Researcher: The target is a CoA-binding protein from Pseudomonas aeruginosa, possibly just one domain of it.

Target sequence: MSANHSQQLIDAPRFASLTPLIEPRSVAVIGASSDPTRIGGRPIAYMLRHGYAGQILPVNPNRAEIQGLPAFASVAELPQAPDVAIVAVPAPQVLETVRALGRQGARSAIVFSSGFSEVGEAGAAMQDAVVAAAREYGMRLLGPSAL

The starting design is a 68-residue minibinder: MKEFLEEAKEAFKGLSEEDRKRAYTGIYLIKEIVSEFEGVKEVIVSQNEDGRYVLTVIFEDGTEEYTF

The predicted pose of the binder on its target:
Amino acid sequence: MSANHSQQLIDAPRFASLTPLIEPRSVAVIGASSDPTRIGGRPIAYMLRHGYAGQILPVNPNRAEIQGLPAFASVAELPQAPDVAIVAVPAPQVLETVRALGRQGARSAIVFSSGFSEVGEAGAAMQDAVVAAAREYGMRLLGPSAL
Amino acid sequence: MKEFLEEAKEAFKGLSEEDRKRAYTGIYLIKEIVSEFEGVKEVIVSQNEDGRYVLTVIFEDGTEEYTF
Repeated sequence: MSANHSQQLIDAPRFASLTPLIEPRSVAVIGASSDPTRIGGRPIAYMLRHGYAGQILPVNPNRAEIQGLPAFASVAELPQAPDVAIVAVPAPQVLETVRALGRQGARSAIVFSSGFSEVGEAGAAMQDAVVAAAREYGMRLLGPSAL
Repeated sequence: MKEFLEEAKEAFKGLSEEDRKRAYTGIYLIKEIVSEFEGVKEVIVSQNEDGRYVLTVIFEDGTEEYTF
């Protein structure tokens, strides 16, 4: 087996560009909230307020509707890979969320969840696992906790 | 943080001036990402006279501006 060969061939070109972040055609919000002041609600409220022309895809297992938009129960139920995924779930749920987004083909994910570094070595290990999972799927992670 | 913002500015160079002025969602996402960095007190989004977005990043001891 050759880890160097696989890593070099898969990862390098995909991490060169922030273009999907700049003009996304769709934005998924994982951990979406009806409260526009929360991290899972602010992006939705902002996009609605400014007339965002793309698709807003809220994901929340407990709500059928978020801020007037139909919500999906899970990442697996998204109709297609989003251009950008906002990960607003608690830190313990971030790893599986990133893996689910990778399986759906999402190209980039913004991680707003706090607490990785703040919970000491357990949080740092969790952050490392999230970064590794994103690299496995060729997904660009964005945010201070995720680099 | 500065490396991320320089990369974002570089990505904006690939857009036409019309597209830059309409990239409000991308600028918002960049603003939210930057707001999460340690030491950042506030990030203000504005547009200059040319219609380009400006992020004003406020720290406890200073301010930096980034034009997109």

What is the site like?

Modeller: It is largely hydrophobic, built from target L18, L21 and I22, strand residues such as I110, and P43, Y46 and M47 on a helix. Target E23, R42 and R140 add charges. All structures and binding effects here are computed predictions, not measurements.

Researcher: Does the D19E mutant, in the binder's second helix, retain less predicted affinity than the starting design?

Modeller: No, about the same. Both acids sit near target E23, so the like-charge pairing persists. The starting design remains the current lead.

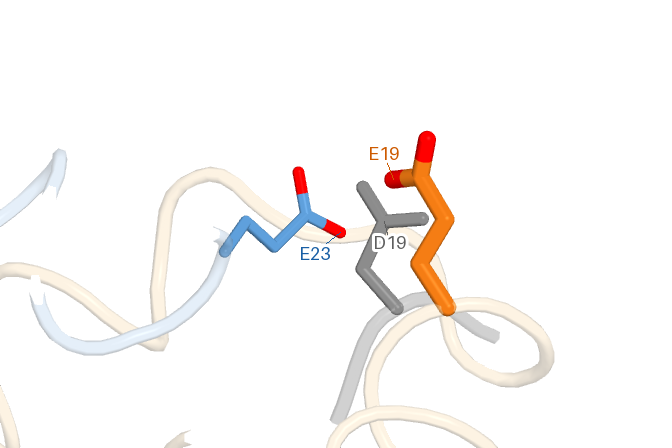
D19E beside target E23, with the old side chain gray, the new one orange and target residues blue. In every panel, a dashed line is a polar contact in that particular model; only those that persist from model to model count as bonds in the text.

Researcher: Is F37M, in the loop after the third helix, neutral for binding?

Modeller: Yes, it is predicted to be neutral and isn't kept. Phenylalanine rests against target P144 while methionine only grazes it, suggesting that contact contributes little here.

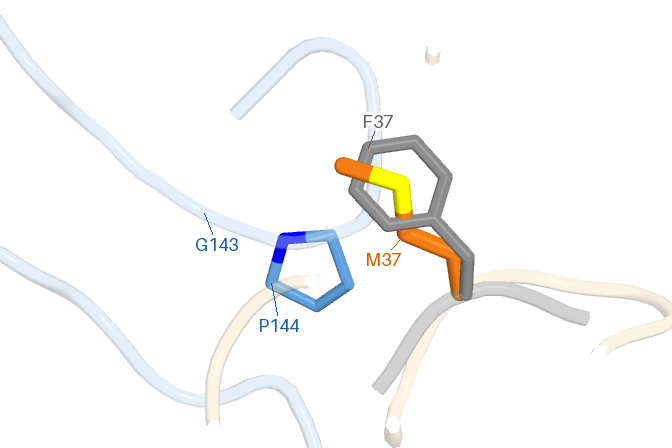
F37M with target G143 and P144.

Researcher: Is E32L, in the third helix, predicted to improve on the current lead?

Modeller: Yes, and it takes over. The glutamate's salt bridge to target R42 and contact with F112 give way to a leucine brushing target P43 and I86. Binder L29 gains target V84, and binder E36 hydrogen-bonds to the target's S113 backbone, though it and binder F37 leave P144. Perhaps this greasy patch suits an uncharged side chain better.

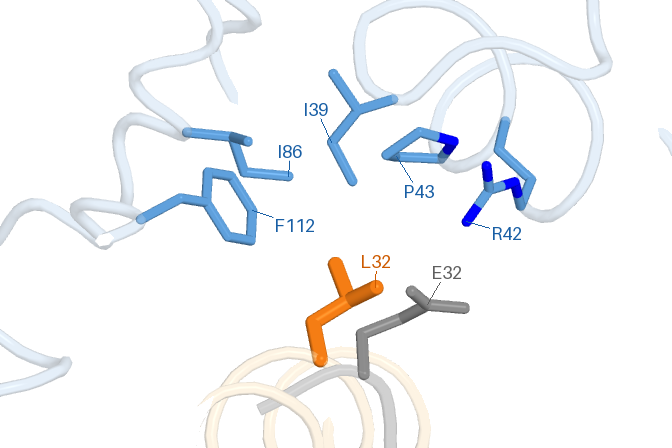
E32L with target R42, P43, I86 and F112.

Researcher: Does E7K, in the first helix, leave less modelled affinity?

Modeller: Yes, less. Lysine still meets target L18, but the salt bridge to target R140 is gone, and two positive charges probably sit badly together. Binder E36 also loses its backbone hydrogen bond.

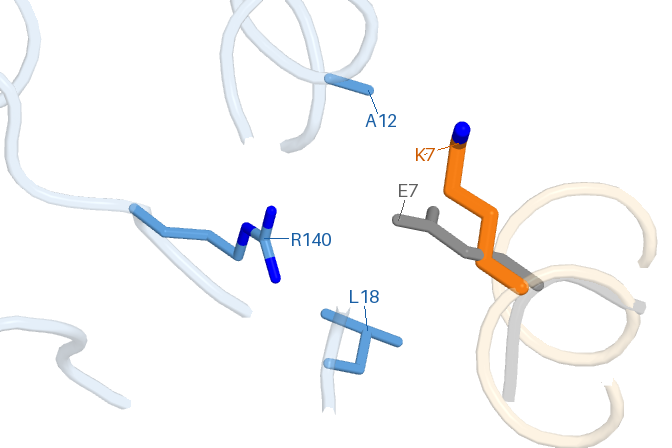
E7K with target L18 and R140.

Researcher: Is A11L, one turn along, a neutral swap?

Modeller: No, it is predicted to be highly detrimental. Alanine lies against target L18, whereas leucine meets target I22, and binder E36 again loses its hydrogen bond. The extra bulk may keep the helix from settling closely.

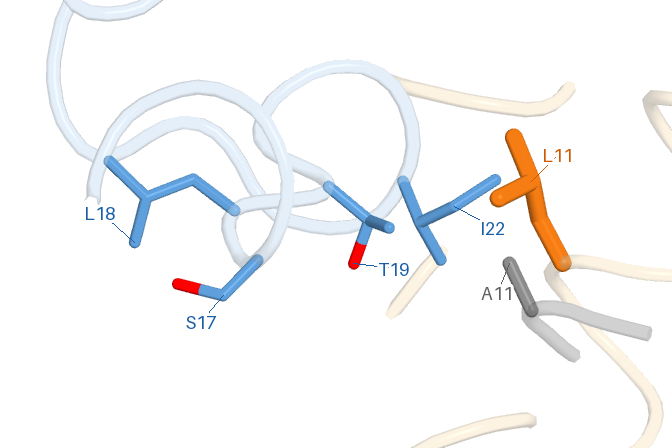
A11L with target L18, T19 and I22.

Researcher: Would E36Q, late in the third helix, be an improvement?

Modeller: Yes, the predictions make it the current lead. Glutamate touches target F112 and bonds to the S113 backbone; glutamine lies against F112 and P144. Binder F37 gains target G143 and P144, and binder A11 gains I22, though binder L29 loses I110. A neutral amide may fit this loop better than an acid.

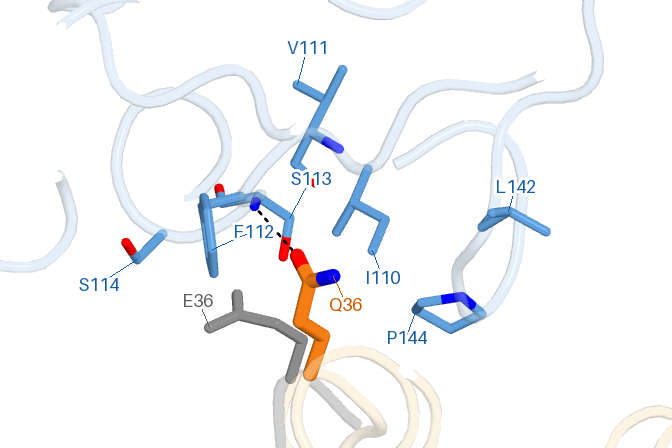
E36Q with target F112, S113 and P144.

Researcher: Does T25D/Y28F/I33L, all in the third helix, retain less predicted affinity?

Modeller: Yes, far less, and no reliable binding arrangement emerges. In the current lead, binder T25 meets target M47 and Y52, Y28 meets target P43 and Y46, and I33 meets target L21, I110 and L142. Burying an aspartate could be costly, but the swaps can't be separated.

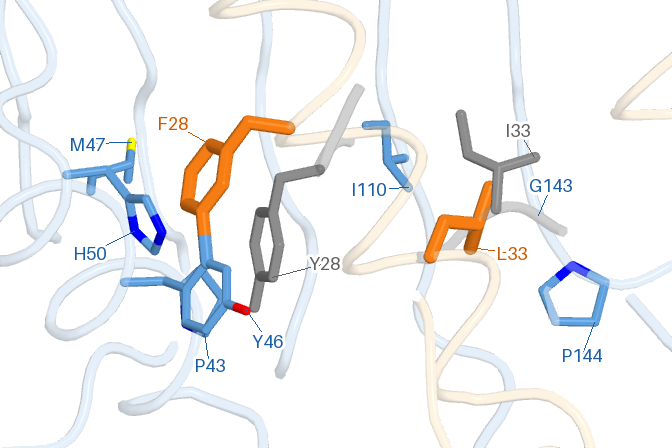
I33L and Y28F with target P43, Y46 and I110.

Researcher: Is Q36H neutral?

Modeller: No, it is detrimental to modelled binding. Histidine keeps target F112 and P144, while binder F37 loses G143 and binder L29 regains I110. Being uncharged seems insufficient here; glutamine's flexible shape may matter too.

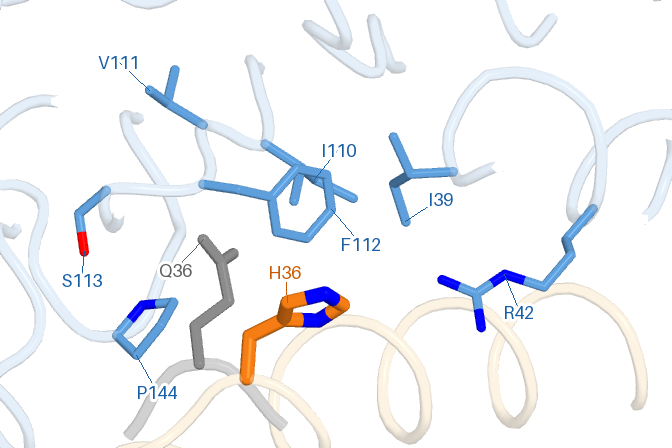
Q36H with target F112, S113 and P144.

Researcher: Is F12M/L15I/Q36M predicted to be an improvement?

Modeller: No, a step backward. Binder M12 keeps target I22, and M36 keeps target F112 and P144. In the binder's first loop, I15 keeps target E23 but loses I22, as does binder A11. Thinner coverage of I22 may explain it, though no single swap can be blamed.

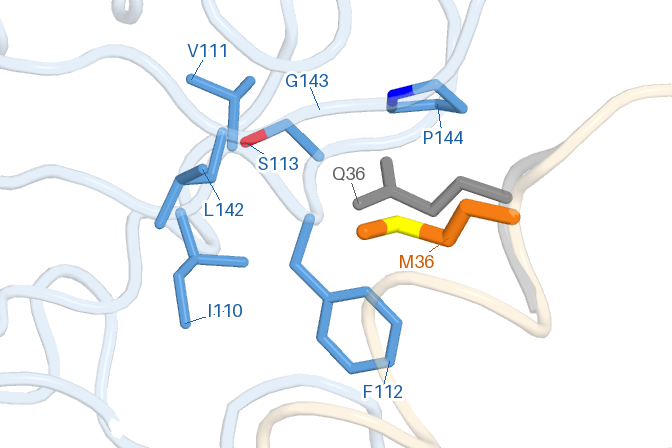
Q36M with target F112, S113 and P144.

Researcher: Does I30E, in the third helix, hold less computed affinity?

Modeller: Yes, much less, with no convincing placement on the target. Isoleucine only skims target L21 and I22, but an acid there would presumably be stranded among hydrophobic groups, or disturb the binder's fold.

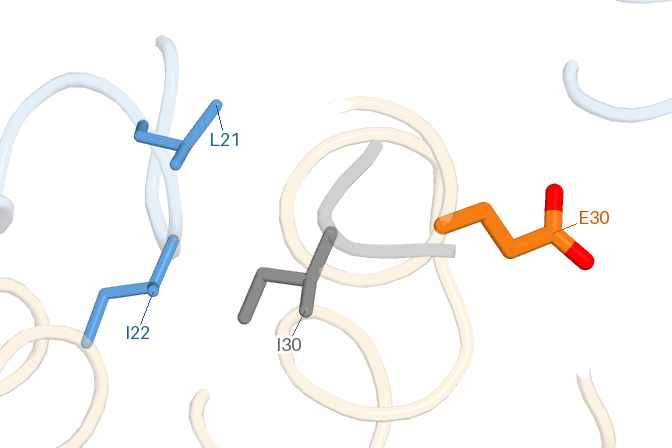
I30E laid onto the earlier design's pose, with target L21 and I22.

Researcher: Is F12R, in the first helix, neutral?

Modeller: No, it is expected to weaken binding. Arginine still reaches target I22, but binder A11 loses L18 and binder F37 loses G143. A charged, flexible chain probably covers this nonpolar spot less well than a ring.

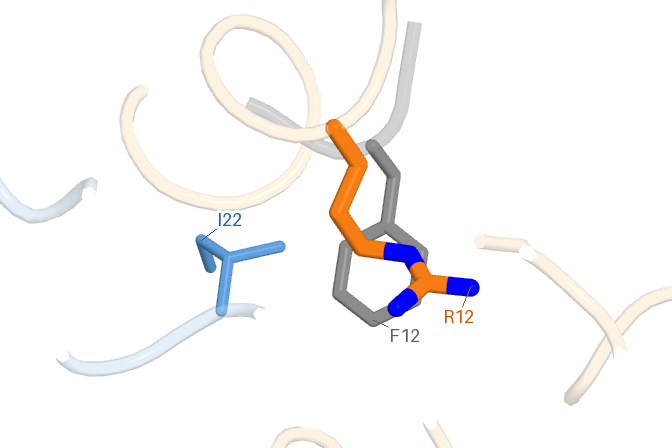
F12R with target I22.

Researcher: Is Y24K/F37Y/G62K predicted to beat the current lead?

Modeller: Yes, and all three swaps carry forward. In the third helix, binder Y24 touches target H50 and hydrogen-bonds to the H50 and G51 backbone; lysine instead lies along Y46 and H50. Binder Y37 keeps target G143 and P144, loop residue K62 makes no lasting contact, and L29 regains target I110. The credit can't be divided.

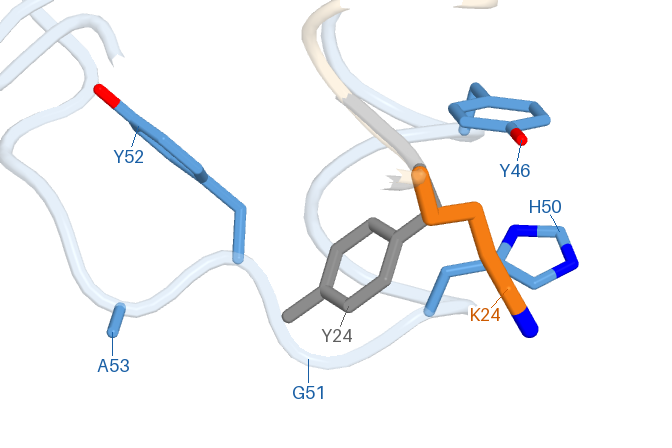
Y24K with target Y46, H50 and G51.

Researcher: Does Q47K, in the binder's first strand, retain less affinity?

Modeller: No, it is predicted to retain about the same and isn't adopted. Neither side chain engages the target, and binder L29 slips off target I110 without evident cost.

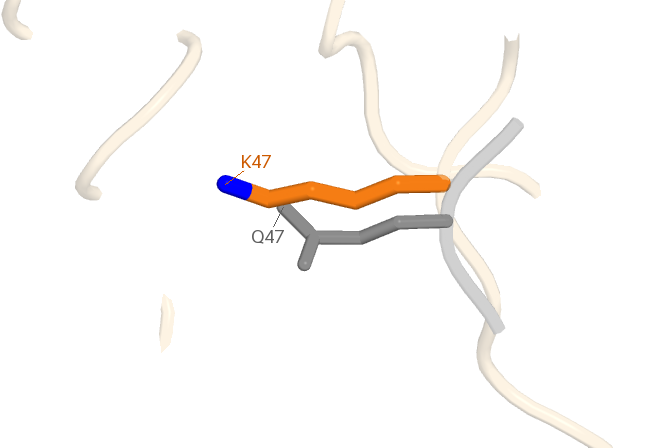
Q47K, with no target residue close enough to draw.

Researcher: Is S35L, in the third helix, neutral?

Modeller: Yes, neutral in the predictions, so serine stays. Neither residue makes lasting target contact. Binder Q36 gains a hydrogen bond to target S113, without apparent benefit.

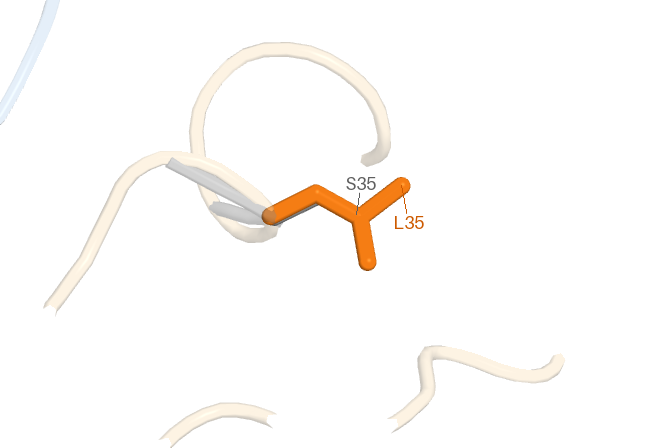
S35L, with no target residue near enough to show.

Researcher: Would K24Y/T25M/Y37M be an improvement?

Modeller: No, a large predicted step backward. Binder Y24 keeps target H50 but loses Y46, and M37 loses target G143 and scarcely reaches P144. Binder M25 adds target P24 and Y46 to threonine's M47 and Y52. It may crowd that pocket, though its effect isn't isolated.

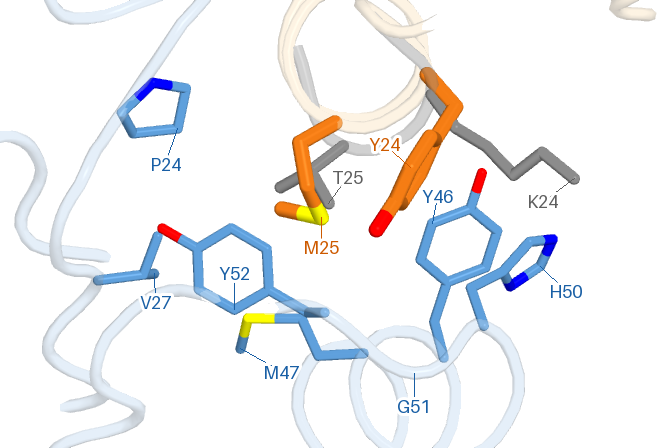
T25M and K24Y with target P24, Y46, M47, H50 and Y52.

Researcher: Does A8S, in the first helix, leave less modelled affinity?

Modeller: Yes, far less. Alanine lightly touches target L18, serine makes no lasting contact, and the binder shifts. Binder F4 and E7 leave target L18, F4 also leaves L21, and binder E18, K21 and R22 find target A53, G51 and E23 respectively. A hydroxyl may be unwelcome in this nonpolar seam.

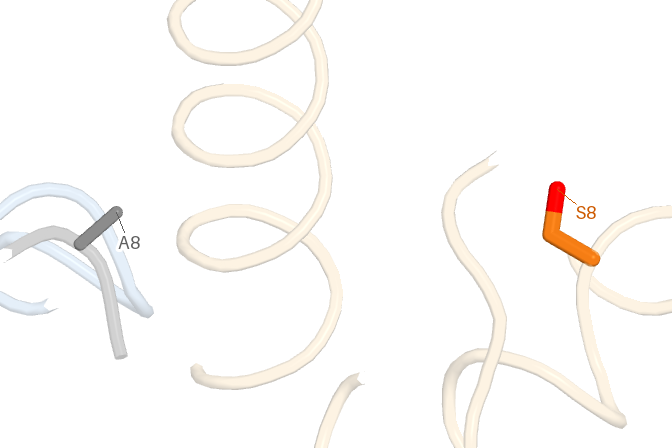
A8S with the old binder laid onto the new pose, and no target residue close enough to draw.

Researcher: Is L29M, in the middle of the third helix, neutral?

Modeller: No, it is predicted to be detrimental. Methionine keeps target L21 and I110 but trades V84 for V27 and I86. The contacts don't clearly explain the loss; branched leucine may simply fit better.

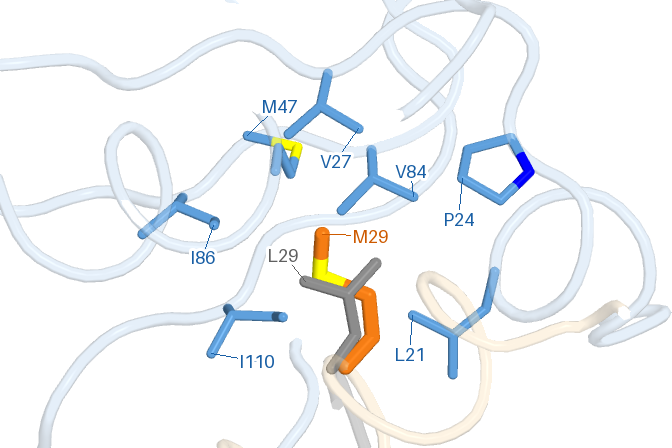
L29M with target L21, V27, V84, I86 and I110.

Researcher: Is F4P/G26E/I33V predicted to be an improvement?

Modeller: No, a major setback, with no trustworthy complex. In the current lead, binder F4 covers target L18 and L21, G26 sits close by target L21 and I22, and I33 meets target L21, I110 and L142. Proline could disrupt the first helix, glutamate brings bulk and charge, and valine has less reach; any might contribute.

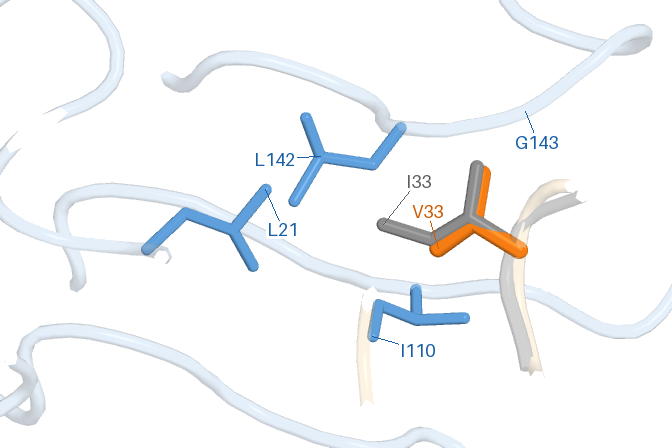
I33V laid onto the earlier design's pose, with target L21, I110 and L142.

Researcher: Does D19E, now on the current lead, retain less predicted affinity?

Modeller: No, about the same again, so aspartate stays. Aspartate sits near the like charge of target E23, while glutamate only brushes it. Binder L15 loses target I22 and E23, with no clear net effect.

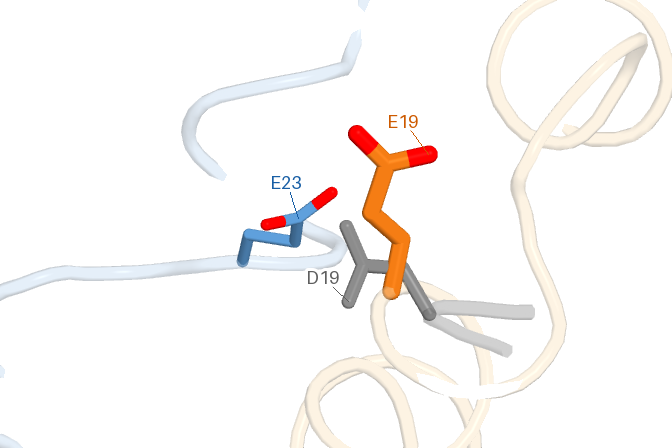
D19E with target E23.

Researcher: Which design is best overall?

Modeller: The one carrying Y24K/E32L/E36Q/F37Y/G62K. It has a confidently modelled interface and is predicted to bind far better than the start.

Final sequence: MKEFLEEAKEAFKGLSEEDRKRAKTGIYLIKLIVSQYEGVKEVIVSQNEDGRYVLTVIFEDKTEEYTF

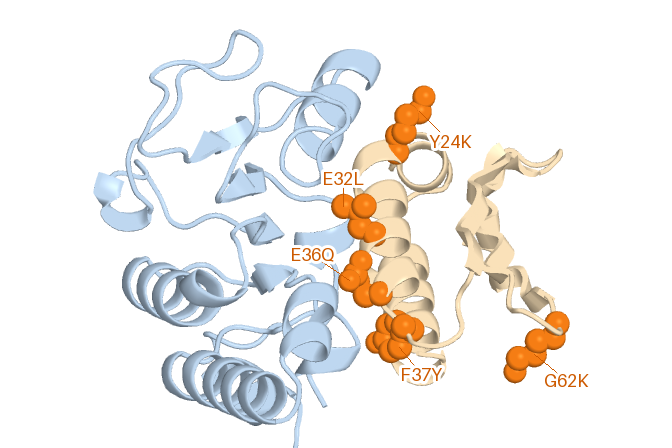
The final complex, with the target pale blue, the binder pale orange and side chains that differ from the start as orange spheres.

Researcher: What does this target want from a binder?

Modeller: The predictions favor close nonpolar contact from two helices. In the binder's first, F4, small A8 and A11, and aromatic F12 cover target L18, L21 and I22, while acidic E7 pairs with target R140. In the third, L29 and I33 reach target L21 and I110, and T25 and Y28 meet the helix bearing target Y46 and M47. Leucine is preferred to glutamate at binder position 32, and glutamine to glutamate or histidine at 36. Binder K24 and Y37 line the edges, though their support comes only as a group with K62.

The predictions disfavor charge at binder positions 12 and 30, lysine at 7, a hydroxyl at 8, bulk at 11 and methionine at 29. The swaps at 19, 35 and 47 make little difference.